Target, 3-oxoacyl-ACP synthase acyl carrier protein from Amycolatopsis (possibly one domain of it): MLTLEDLKQVLRTCGTDESVDLDGDILDVEMAELGYDSLAVLEIAARLQQRSGRGIPEEVTAESMTLRQLLGYINNPVGIA
Starting antibody Fv, VH then VL: VH: EVKLHQSGAELVNPGASVKISCKAPGYTITSFRMEWVKQRPGHGLEWIGEIYLRVNKINYNEKFKDKATFTADTSSNTAYMQLSSLTSDDSAVYYCAKNKIEYWGQGTTVTVSS VL: DIELTQSPSSMYASLGERVTITCKASQDIRSNVNWFQQKPGKSPKTLIYHRVLLKDGVPSRFSGSGSGQDYSLIISSLEFEDMGIYYCLQSYSTPYTFGGGTKLELK

A model of the two together, with the target as the first chain:
């Protein structure tokens, strides 16, 4: 299970905007509000897959996702099996 | 569990105004989207709009832009919806909800007398 | 505005039955669908958010599915406490809109 802190570490490696405070109450903030576009969110999902072995379907991955939704998909059992 | 607490039921005269409060203990009102929803028997659920102070945005459903006004008081950590020029069509249960309607308040019944 | 057409508007089902409720959007809503249950005299309760994510404390017999314009709520084995009215919501584009509801009653 990945935590919010694991996610924050990945976000920092993917080029955090200097104006974004990742230490605030950000769980329900959209990725676009944190400065990530759709391509960046796909990269973040790929890095999280490397850590967890679980991916997010590319067709649902979007900058409108919140961190809570992203963690929800990552921490769910793989549904395709 | 997220718990949204709304003010109590209101019985009001036609033409009057009413102000409904909503609190989210444990959460700062400026850090999340607060939604407002209307429910009438036979008319289902209608999104009235949202206030999102993190980015200084208030979005009204066009149907309600001349009926509802959203405010917030950061010192009391309370969101408000005011309904103006009340008619019988405004008799309904009104909900506050958090984060694109993922959590619901208990509802506030407004009854406009005849 | 994005219109959500919810089907059926009402239904009867037996205990243990698999129940499927559908929600069709007038355009692609990119999985931005929530499902709610409402009991008489109570506020709605969120069951599913973002198409498939189960809210904490919601029984695992509830699940969501779908993509694009077509989404479903599934109850794998109906229990007595599952009676009530179910609503879908799209939060893809403002104004956010709800389905018309599905009243689920015991047969």
């Amino acid at each position: 299970m990945l935590t919010l802190e694991d996610l924050k570490q990945v976000l920092r490696t993917c080029g955090t905007d200097e104006s974004v405070d990742l230490d605030g109450d950000i769980l329900d903030v959209e990725m676009a509000e944190l400065g990530y576009d759709s391509l960046a969110v796909l990269e973040i999902a790929a890095r999280l897959q490397q850590r967890s072995g679980r991916g997010i379907p590319e067709e649902v991955t979007a900058e409108s996702m919140t961190l809570r939704q992203l963690l929800g998909y990552i921490n769910n059992p793989v549904g395709i099996a | 569990e997220v718990k949204l607490h709304q003010s109590g039921a209101e019985l009001v005269n036609p033409g009057a105004s009413v102000k409904i409060s909503c609190k989210a203990p444990g959460y700062t009102i400026t850090s999340f989207r607060m939604e407002w929803v209307k429910q009438r028997p036979g008319h289902g659920l209608e999104w009235i709009g949202e206030i999102y102070l993190r980015v200084n945005k208030i979005n009204y459903n066009e149907k309600f832009k001349d009926k509802a006004t959203f405010t917030a008081d950061t010192s009391s950590n309370t969101a408000y919806m005011q309904l103006s020029s009340l008619t019988s069509d405004d008799s309904a249960v009104y909900y506050c909800a958090k984060n694109k309607i993922e959590y619901w308040g208990q509802g506030t019944t407004v009854t406009v007398s005849s | 505005d994005i219109e959500l057409t919810q089907s059926p508007s009402s239904m009867y089902a037996s205990l243990g039955e698999r129940v499927t409720i559908t929600c069709k959007a007038s355009q692609d809503i990119r999985s931005n669908v929530n499902w709610f249950q409402q009991k008489p005299g109570k506020s709605p309760k969120t069951l599913i958010y973002h198409r498939v994510l189960l809210k904490d404390g919601v029984p695992s017999r509830f699940s969501g599915s779908g993509s694009g314009q077509d989404y479903s709520l599934i109850i794998s084995s109906l229990e007595f406490e599952d009676m009530g009215i179910y609503y879908c919501l799209q939060s893809y584009s403002t104004p956010y809109t709800f389905g018309g509801g599905t009243k689920l009653e015991l047969k």

Acyl carrier proteins carry growing acyl chains between enzymes. The site on this one is strongly acidic on one side: D25, D28, E30 and E33 face VH. The other side, which faces VL, is more mixed, with V60, Q69, G72 and Y73. Residues are numbered sequentially along each chain.

In the starting design, VH R33 forms salt bridges with target E30 and E33, and VH R54 forms one with E33 while resting against V29. VH Y52 hydrogen-bonds to E33. In the third VH loop, K98 and K100 pair with D28 and E30, and N99 hydrogen-bonds to D28. On VL, H50 and L53 cover Q69 and Y73, and V52 also touches Y73.

Every structure and outcome here comes from a structure prediction model; nothing was measured in an assay, and whether any of these designs really binds is unknown. The template is the best design so far, and each variant is compared with it.

### Variant 1: VH R33S + VH N99H + VL L53P

With these three substitutions, the modelled interaction gets much weaker, and the template stays as it was. The model no longer places the variant reliably, so its new contacts cannot be read. In the template, VH R33 pairs with target E30 and E33, N99 hydrogen-bonds to D28, and VL L53 lies against Q69, G72 and Y73. A likely contributor is R33S, since a short, uncharged serine cannot form salt bridges. The three effects cannot be separated.

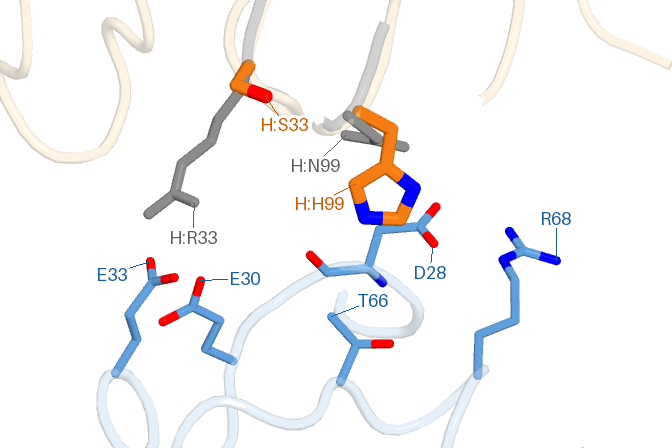
VH N99H and R33S laid onto the template's pose, with old side chains gray, new ones orange and target residues D28, E30, E33, T66 and R68 blue. Each close-up shows one of several predicted models, with close polar atoms joined by dashes; a bond that most other predictions lack is treated as absent in the text.

### Variant 2: VH R54H + VL L53P

This pair is predicted to be very harmful, and the template is kept. VH R54 had paired with target E33 and touched V29, while VL L53 covered Q69, G72 and Y73. No dependable arrangement replaces these contacts. Proline has a different shape from leucine and may not reproduce its packing, but R54H changes at the same time and could share the blame.

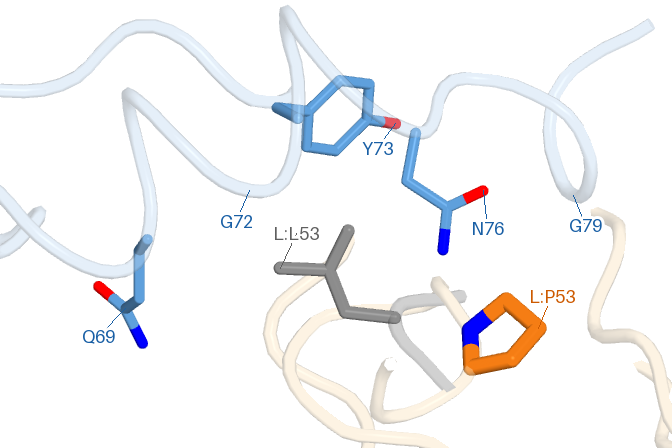
VL L53P beside target residues Q69, G72, Y73, N76 and G79.

### Variant 3: VH V55K + VL S31V + VL H50V

Here the modelled interaction becomes much weaker, so the template does not change. VH V55 and VL S31 make only slight contact, with target E33 and V60 respectively. VL H50 does far more: it packs on Q69 and Y73 and hydrogen-bonds to Y73 through both its backbone and its side chain. Valine's side chain cannot hydrogen-bond, which may explain part of the loss. V55K puts a positive charge near E33, so charge alone gives no reason for harm there.

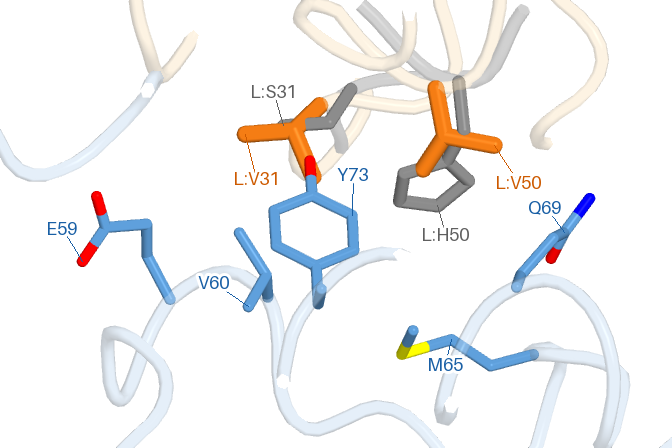
VL H50V and S31V near target residues E59, V60, M65, Q69 and Y73.

### Variant 4: VH N99D + VH K100A + VL S31E

The combination is predicted to be severely harmful, and the template carries on. VH N99 hydrogen-bonds to target D28, K100 forms a salt bridge with E30, and VL S31 just grazes V60. Charge offers a reasonable inference: two substitutions add a negative charge and the third removes a positive one, all against an acidic target. The pose is too uncertain to show which matters most.

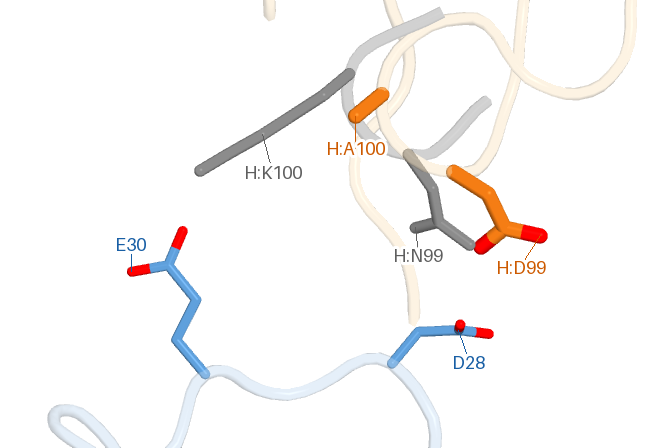
VH N99D and K100A laid onto the template's pose, near target residues D28 and E30.

### Variant 5: VH N99R + VL L53F

Again the modelled interaction is much weaker, and the template is retained. An arginine at VH 99 would sit near target D28, where a positive charge looks suitable. Phenylalanine at VL 53 remains apolar, as leucine was against Q69, G72 and Y73. The contacts therefore do not explain the result, and the two substitutions are not tested apart.

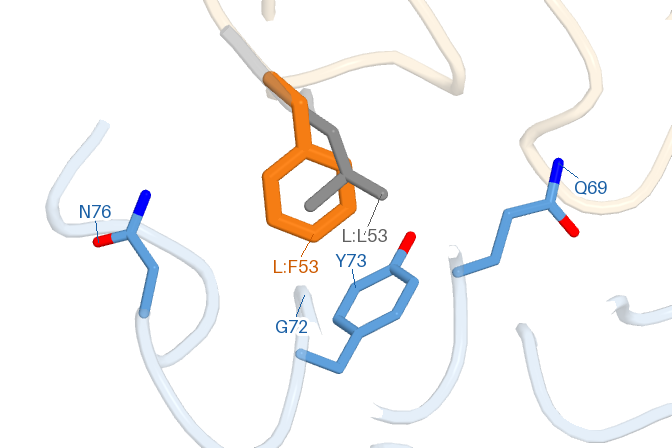
VL L53F beside target residues Q69, G72, Y73 and N76.

### Variant 6: VH R33Y + VH Y52H + VL R51L

Taken together, these substitutions are predicted to be highly harmful; the template stands. VH R33 bridges to target E30 and E33, and Y52 packs on E33 and hydrogen-bonds to it. VL R51 only skims V60 and Y73. Tyrosine at VH 33 is large enough to reach across but carries no positive charge for the two glutamates, a plausible cause that this variant cannot isolate.

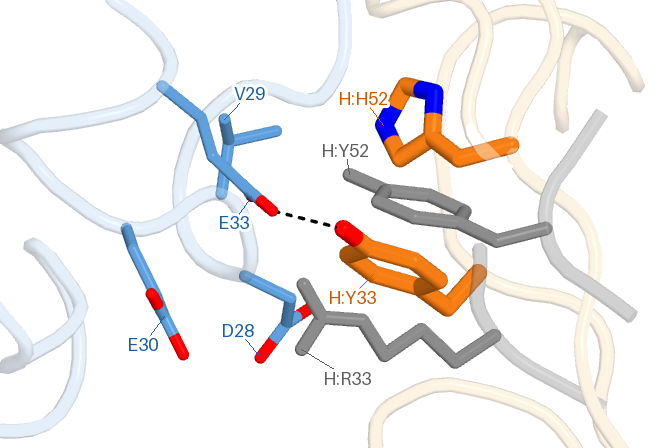
VH R33Y and Y52H near target residues D28, V29, E30 and E33.

### Variant 7: VH N99S + VL S31A + VL R51A

This time the modelled interaction gets stronger, and the variant becomes the new template. VH S99 loses the hydrogen bond to target D28 but still packs on it. VL A31 now packs on V60, while A51 has no lasting contact in place of arginine's faint ones. Nearby, the side chain of VL R30 gains a hydrogen bond to the backbone of E59. Small, apolar alanine may suit V60 better than serine does, though the gain belongs to all three substitutions.

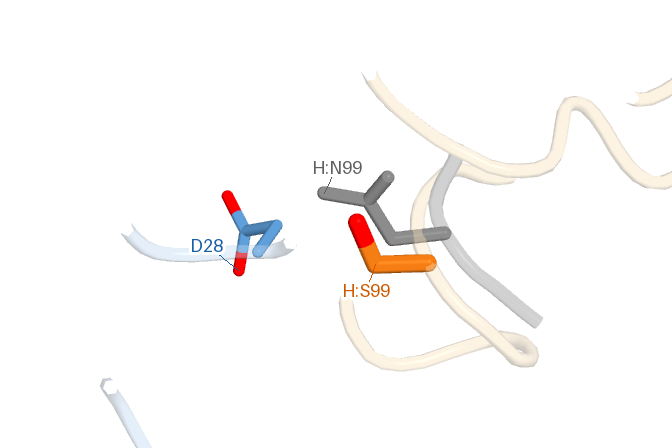
VH N99S beside target residue D28.

### Variant 8: VH T28G + VH S31L

The pair is predicted to be harmless, leaving the interaction about as strong as before, and it is not carried forward. VH G28 loses the backbone hydrogen bond that T28 made to target D25. L31 keeps its contact with D25 and adds V29, an apolar partner for an apolar side chain. Elsewhere, Y27 gains packing on D25 and R54 on E33, while Y52 loses its hydrogen bond to E33. Gains and losses may simply offset each other.

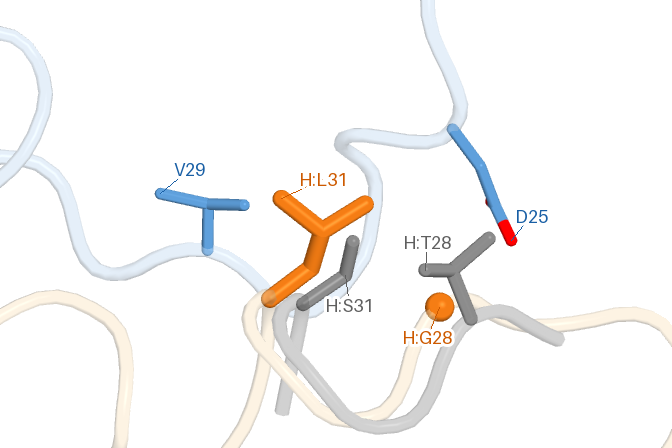
VH S31L and T28G near target residues D25 and V29.

### Variant 9: VH G26D + VL R30N + VL L53D

With this set, the modelled interaction weakens greatly, and the template is unchanged. VH G26 has no lasting contact to lose. The side chain of VL R30 hydrogen-bonds to the backbone of target E59 and T61, and L53 packs on Q69, G72 and Y73. Charged aspartate is probably a poor substitute for leucine's apolar packing, but the loss of R30 may matter as well.

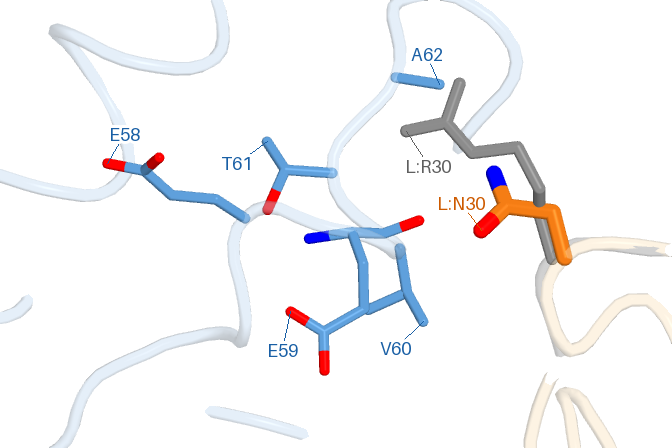
VL R30N laid onto the template's pose, near target residues E58, E59, V60, T61 and A62.

### Variant 10: VH Y27I + VH Y52K

Prediction finds these two harmless, with no real change in strength, and the template remains. VH I27 keeps a light touch on target D25 but loses those on D28 and R68. At position 52, a salt bridge to E33 replaces tyrosine's hydrogen bond and packing. VH K100 also packs on E30, and its side chain hydrogen-bonds to the backbone of S64. Lysine's positive charge offers E33 a reasonable alternative to tyrosine.

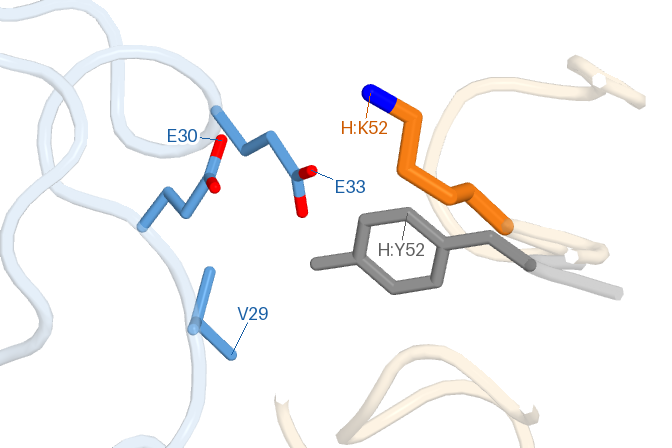
VH Y52K near target residues V29, E30 and E33.

### Variant 11: VH R54F + VL N32Y

The modelled interaction holds steady, so this pair counts as harmless and is not adopted. VH R54 touches only V29 in the current template; F54 touches V29 and E33. VL Y32 gains a hydrogen bond to target S64, where N32 had no lasting contact. In exchange, VH Y52 moves its hydrogen bond and packing from E33 to E30, and K100 loses its salt bridge with E30. An apolar side chain at VH 54 seems compatible with V29.

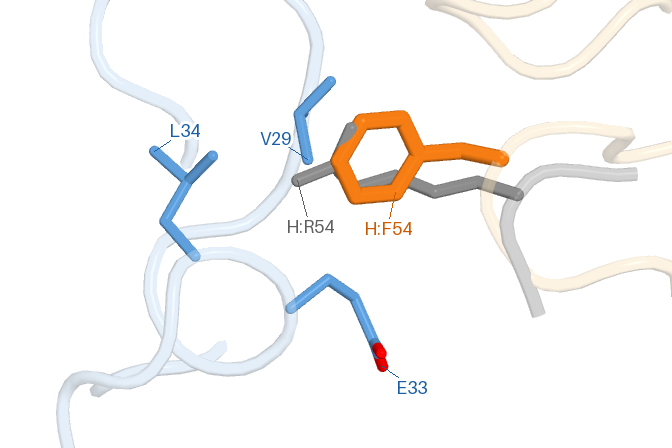
VH R54F near target residues V29, E33 and L34.

### Variant 12: VH Y27R + VH S99G + VL L53Y

These substitutions are predicted to be strongly harmful together, and the template persists. VH Y27 makes only passing contact with target D25, D28 and R68, and S99 packs on D28. VL L53 has the broader contact, across Q69, G72 and Y73. Tyrosine is bulkier than leucine and may not fit there, but with the variant's pose unreliable this stays a suspicion.

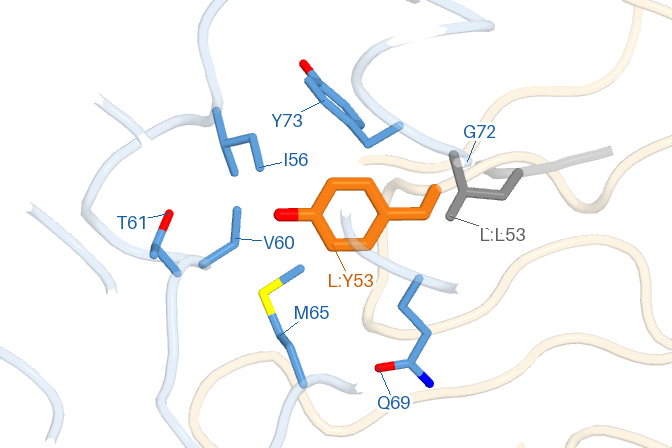
VL L53Y near target residues I56, V60, T61, M65, Q69, G72 and Y73.

### Variant 13: VH R33H + VH Y52H

Two histidines leave the modelled interaction essentially level: predicted harmless, but not carried forward. VH H33 replaces the salt bridges to target E30 and E33 with a hydrogen bond to E33, and H52 keeps a hydrogen bond to E33 without tyrosine's packing. New hydrogen bonds run from the side chains of VH R54 and K100 to the backbones of D21 and S64, and from S99 to D28. These polar contacts may compensate for what is lost.

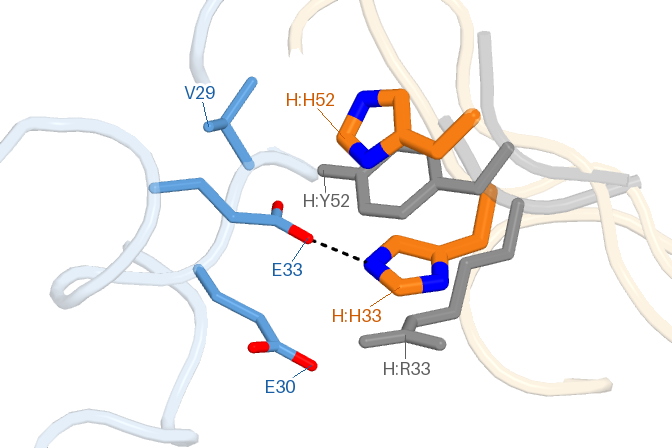
VH Y52H and R33H near target residues V29, E30 and E33.

### Variant 14: VH R33N + VL R30E

Here the modelled interaction falls steeply, and the template stays in place. VH R33 forms salt bridges with target E30 and E33; the side chain of VL R30 hydrogen-bonds to the backbone of E59 and T61. Both substitutions remove a positive charge, and the second adds a negative one beside an acidic stretch of the target. Charge is thus a likely reason, although the two positions are not separated.

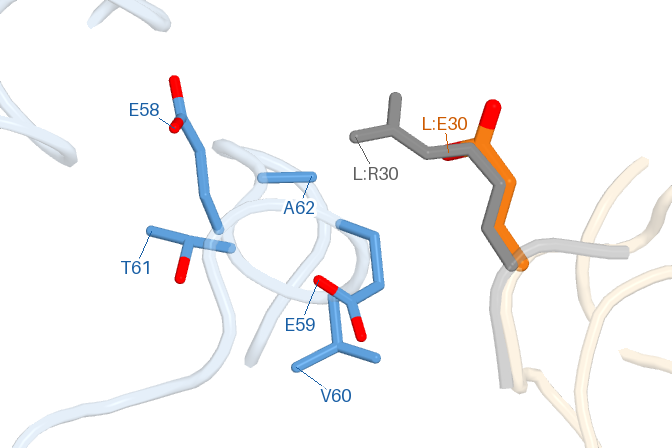
VL R30E near target residues E58, E59, V60, T61 and A62.

### Variant 15: VH S99T + VL L53R

This pair is predicted to be very harmful, so the template is not replaced. VH S99 packs on target D28, and threonine is a fairly conservative exchange for it. VL L53R is the larger change, putting a long, charged side chain where leucine packs on Q69, G72 and Y73. That makes it the likelier cause, but not a proven one.

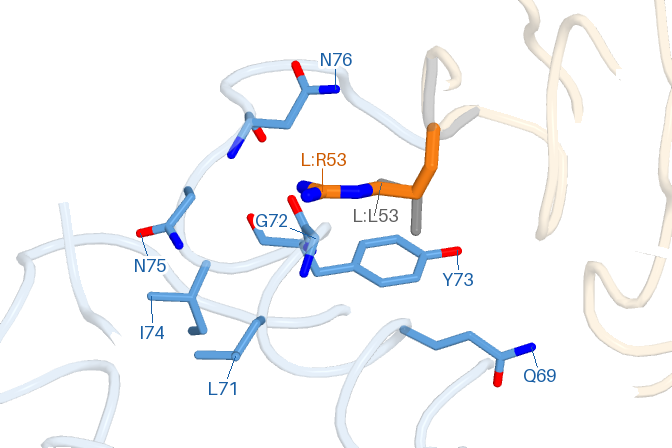
VL L53R laid onto the template's pose, near target residues Q69, L71, G72, Y73, I74, N75 and N76.

### Variant 16: VH R54V + VL V52P

The modelled interaction gets stronger, and this variant becomes the template. VH V54 packs on target V29 and E33, whereas R54 touched V29 alone. VL P52 keeps the packing on Y73. Two contacts disappear: VH S99 no longer packs on D28, and Y103 loses a hydrogen bond to R68. An apolar valine plausibly suits V29, but the credit cannot be divided between the two substitutions.

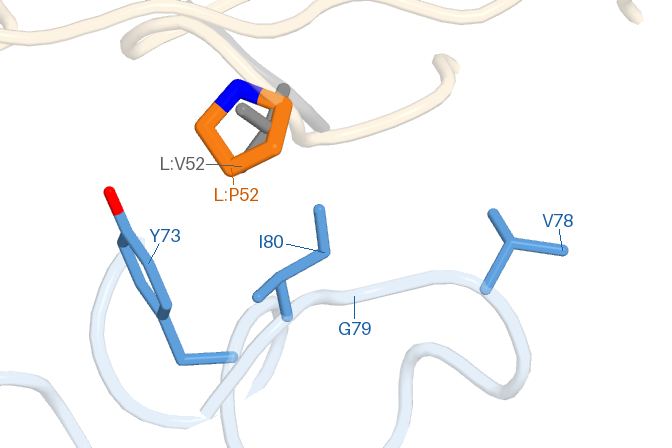
VL V52P near target residues Y73, V78, G79 and I80.

### Variant 17: VH Y103L + VL K55M

Together these are predicted to be helpful, and the variant replaces the template. VH Y103 only brushed target R68, and L103 has no lasting contact. VL position 55 has none before or after. The one recorded gain lies elsewhere: VH T28 adds a hydrogen bond to D25. The contacts leave most of the improvement unexplained.

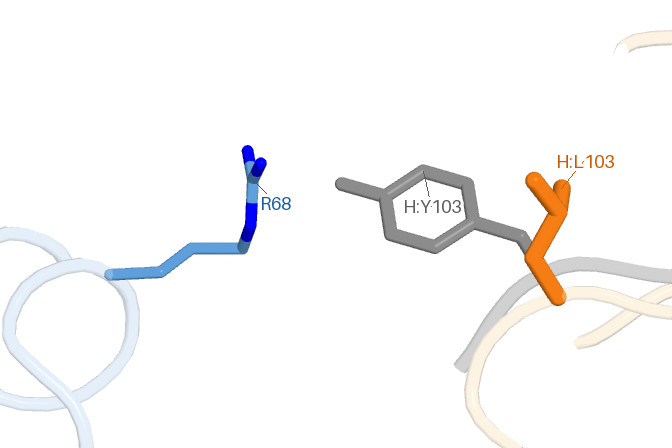
VH Y103L near target residue R68.

### The best design and what the target wants

The last template is the best design overall, with a much stronger modelled interaction than the starting one: VH: EVKLHQSGAELVNPGASVKISCKAPGYTITSFRMEWVKQRPGHGLEWIGEIYLVVNKINYNEKFKDKATFTADTSSNTAYMQLSSLTSDDSAVYYCAKSKIELWGQGTTVTVSS VL: DIELTQSPSSMYASLGERVTITCKASQDIRANVNWFQQKPGKSPKTLIYHAPLLMDGVPSRFSGSGSGQDYSLIISSLEFEDMGIYYCLQSYSTPYTFGGGTKLELK

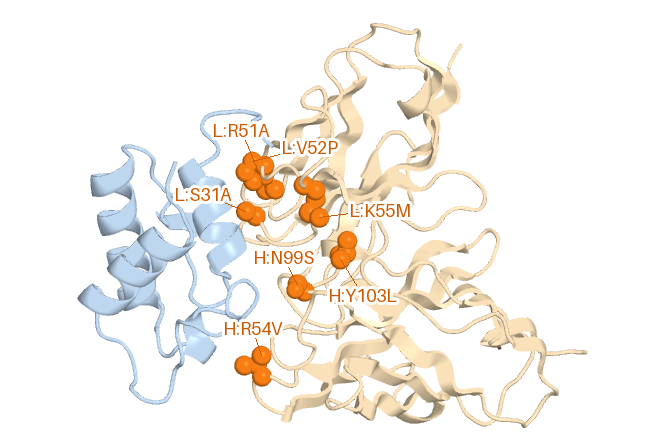
The whole complex, with the target pale blue, the binder pale orange and the side chains that differ from the start shown as orange spheres.

The predictions favor a positively charged VH surface against the target's acidic side. K98 pairs with D28, and K100 and R33 pair with E30. At VH 33, serine, tyrosine and asparagine appear only in failing variants, while histidine is tolerated alongside Y52H. VH 52 is more flexible: tyrosine, lysine and histidine can all engage E33. VH T28 and S31 add polar contacts to D25, though changing both proves harmless.

VH 54 does not need its original charge. Valine, packed on V29 and E33, belongs to a stronger variant, and phenylalanine is tolerated.

On VL, the predictions favor keeping L53 against Q69, G72 and Y73. Proline, phenylalanine, aspartate, tyrosine and arginine all appear there in failing variants, though never alone. H50, with its hydrogen bonds to Y73, also looks worth keeping, on the evidence of one mixed variant. Small, apolar residues suit A31 beside V60 and P52 beside Y73, but valine at position 31 occurs in a failing combination.

What to avoid is added negative charge facing the acidic side, loss of the positive charges that pair with it, and changes at VL L53. Replacing VL R30 is also risky, although its contact is not among those listed for the best design.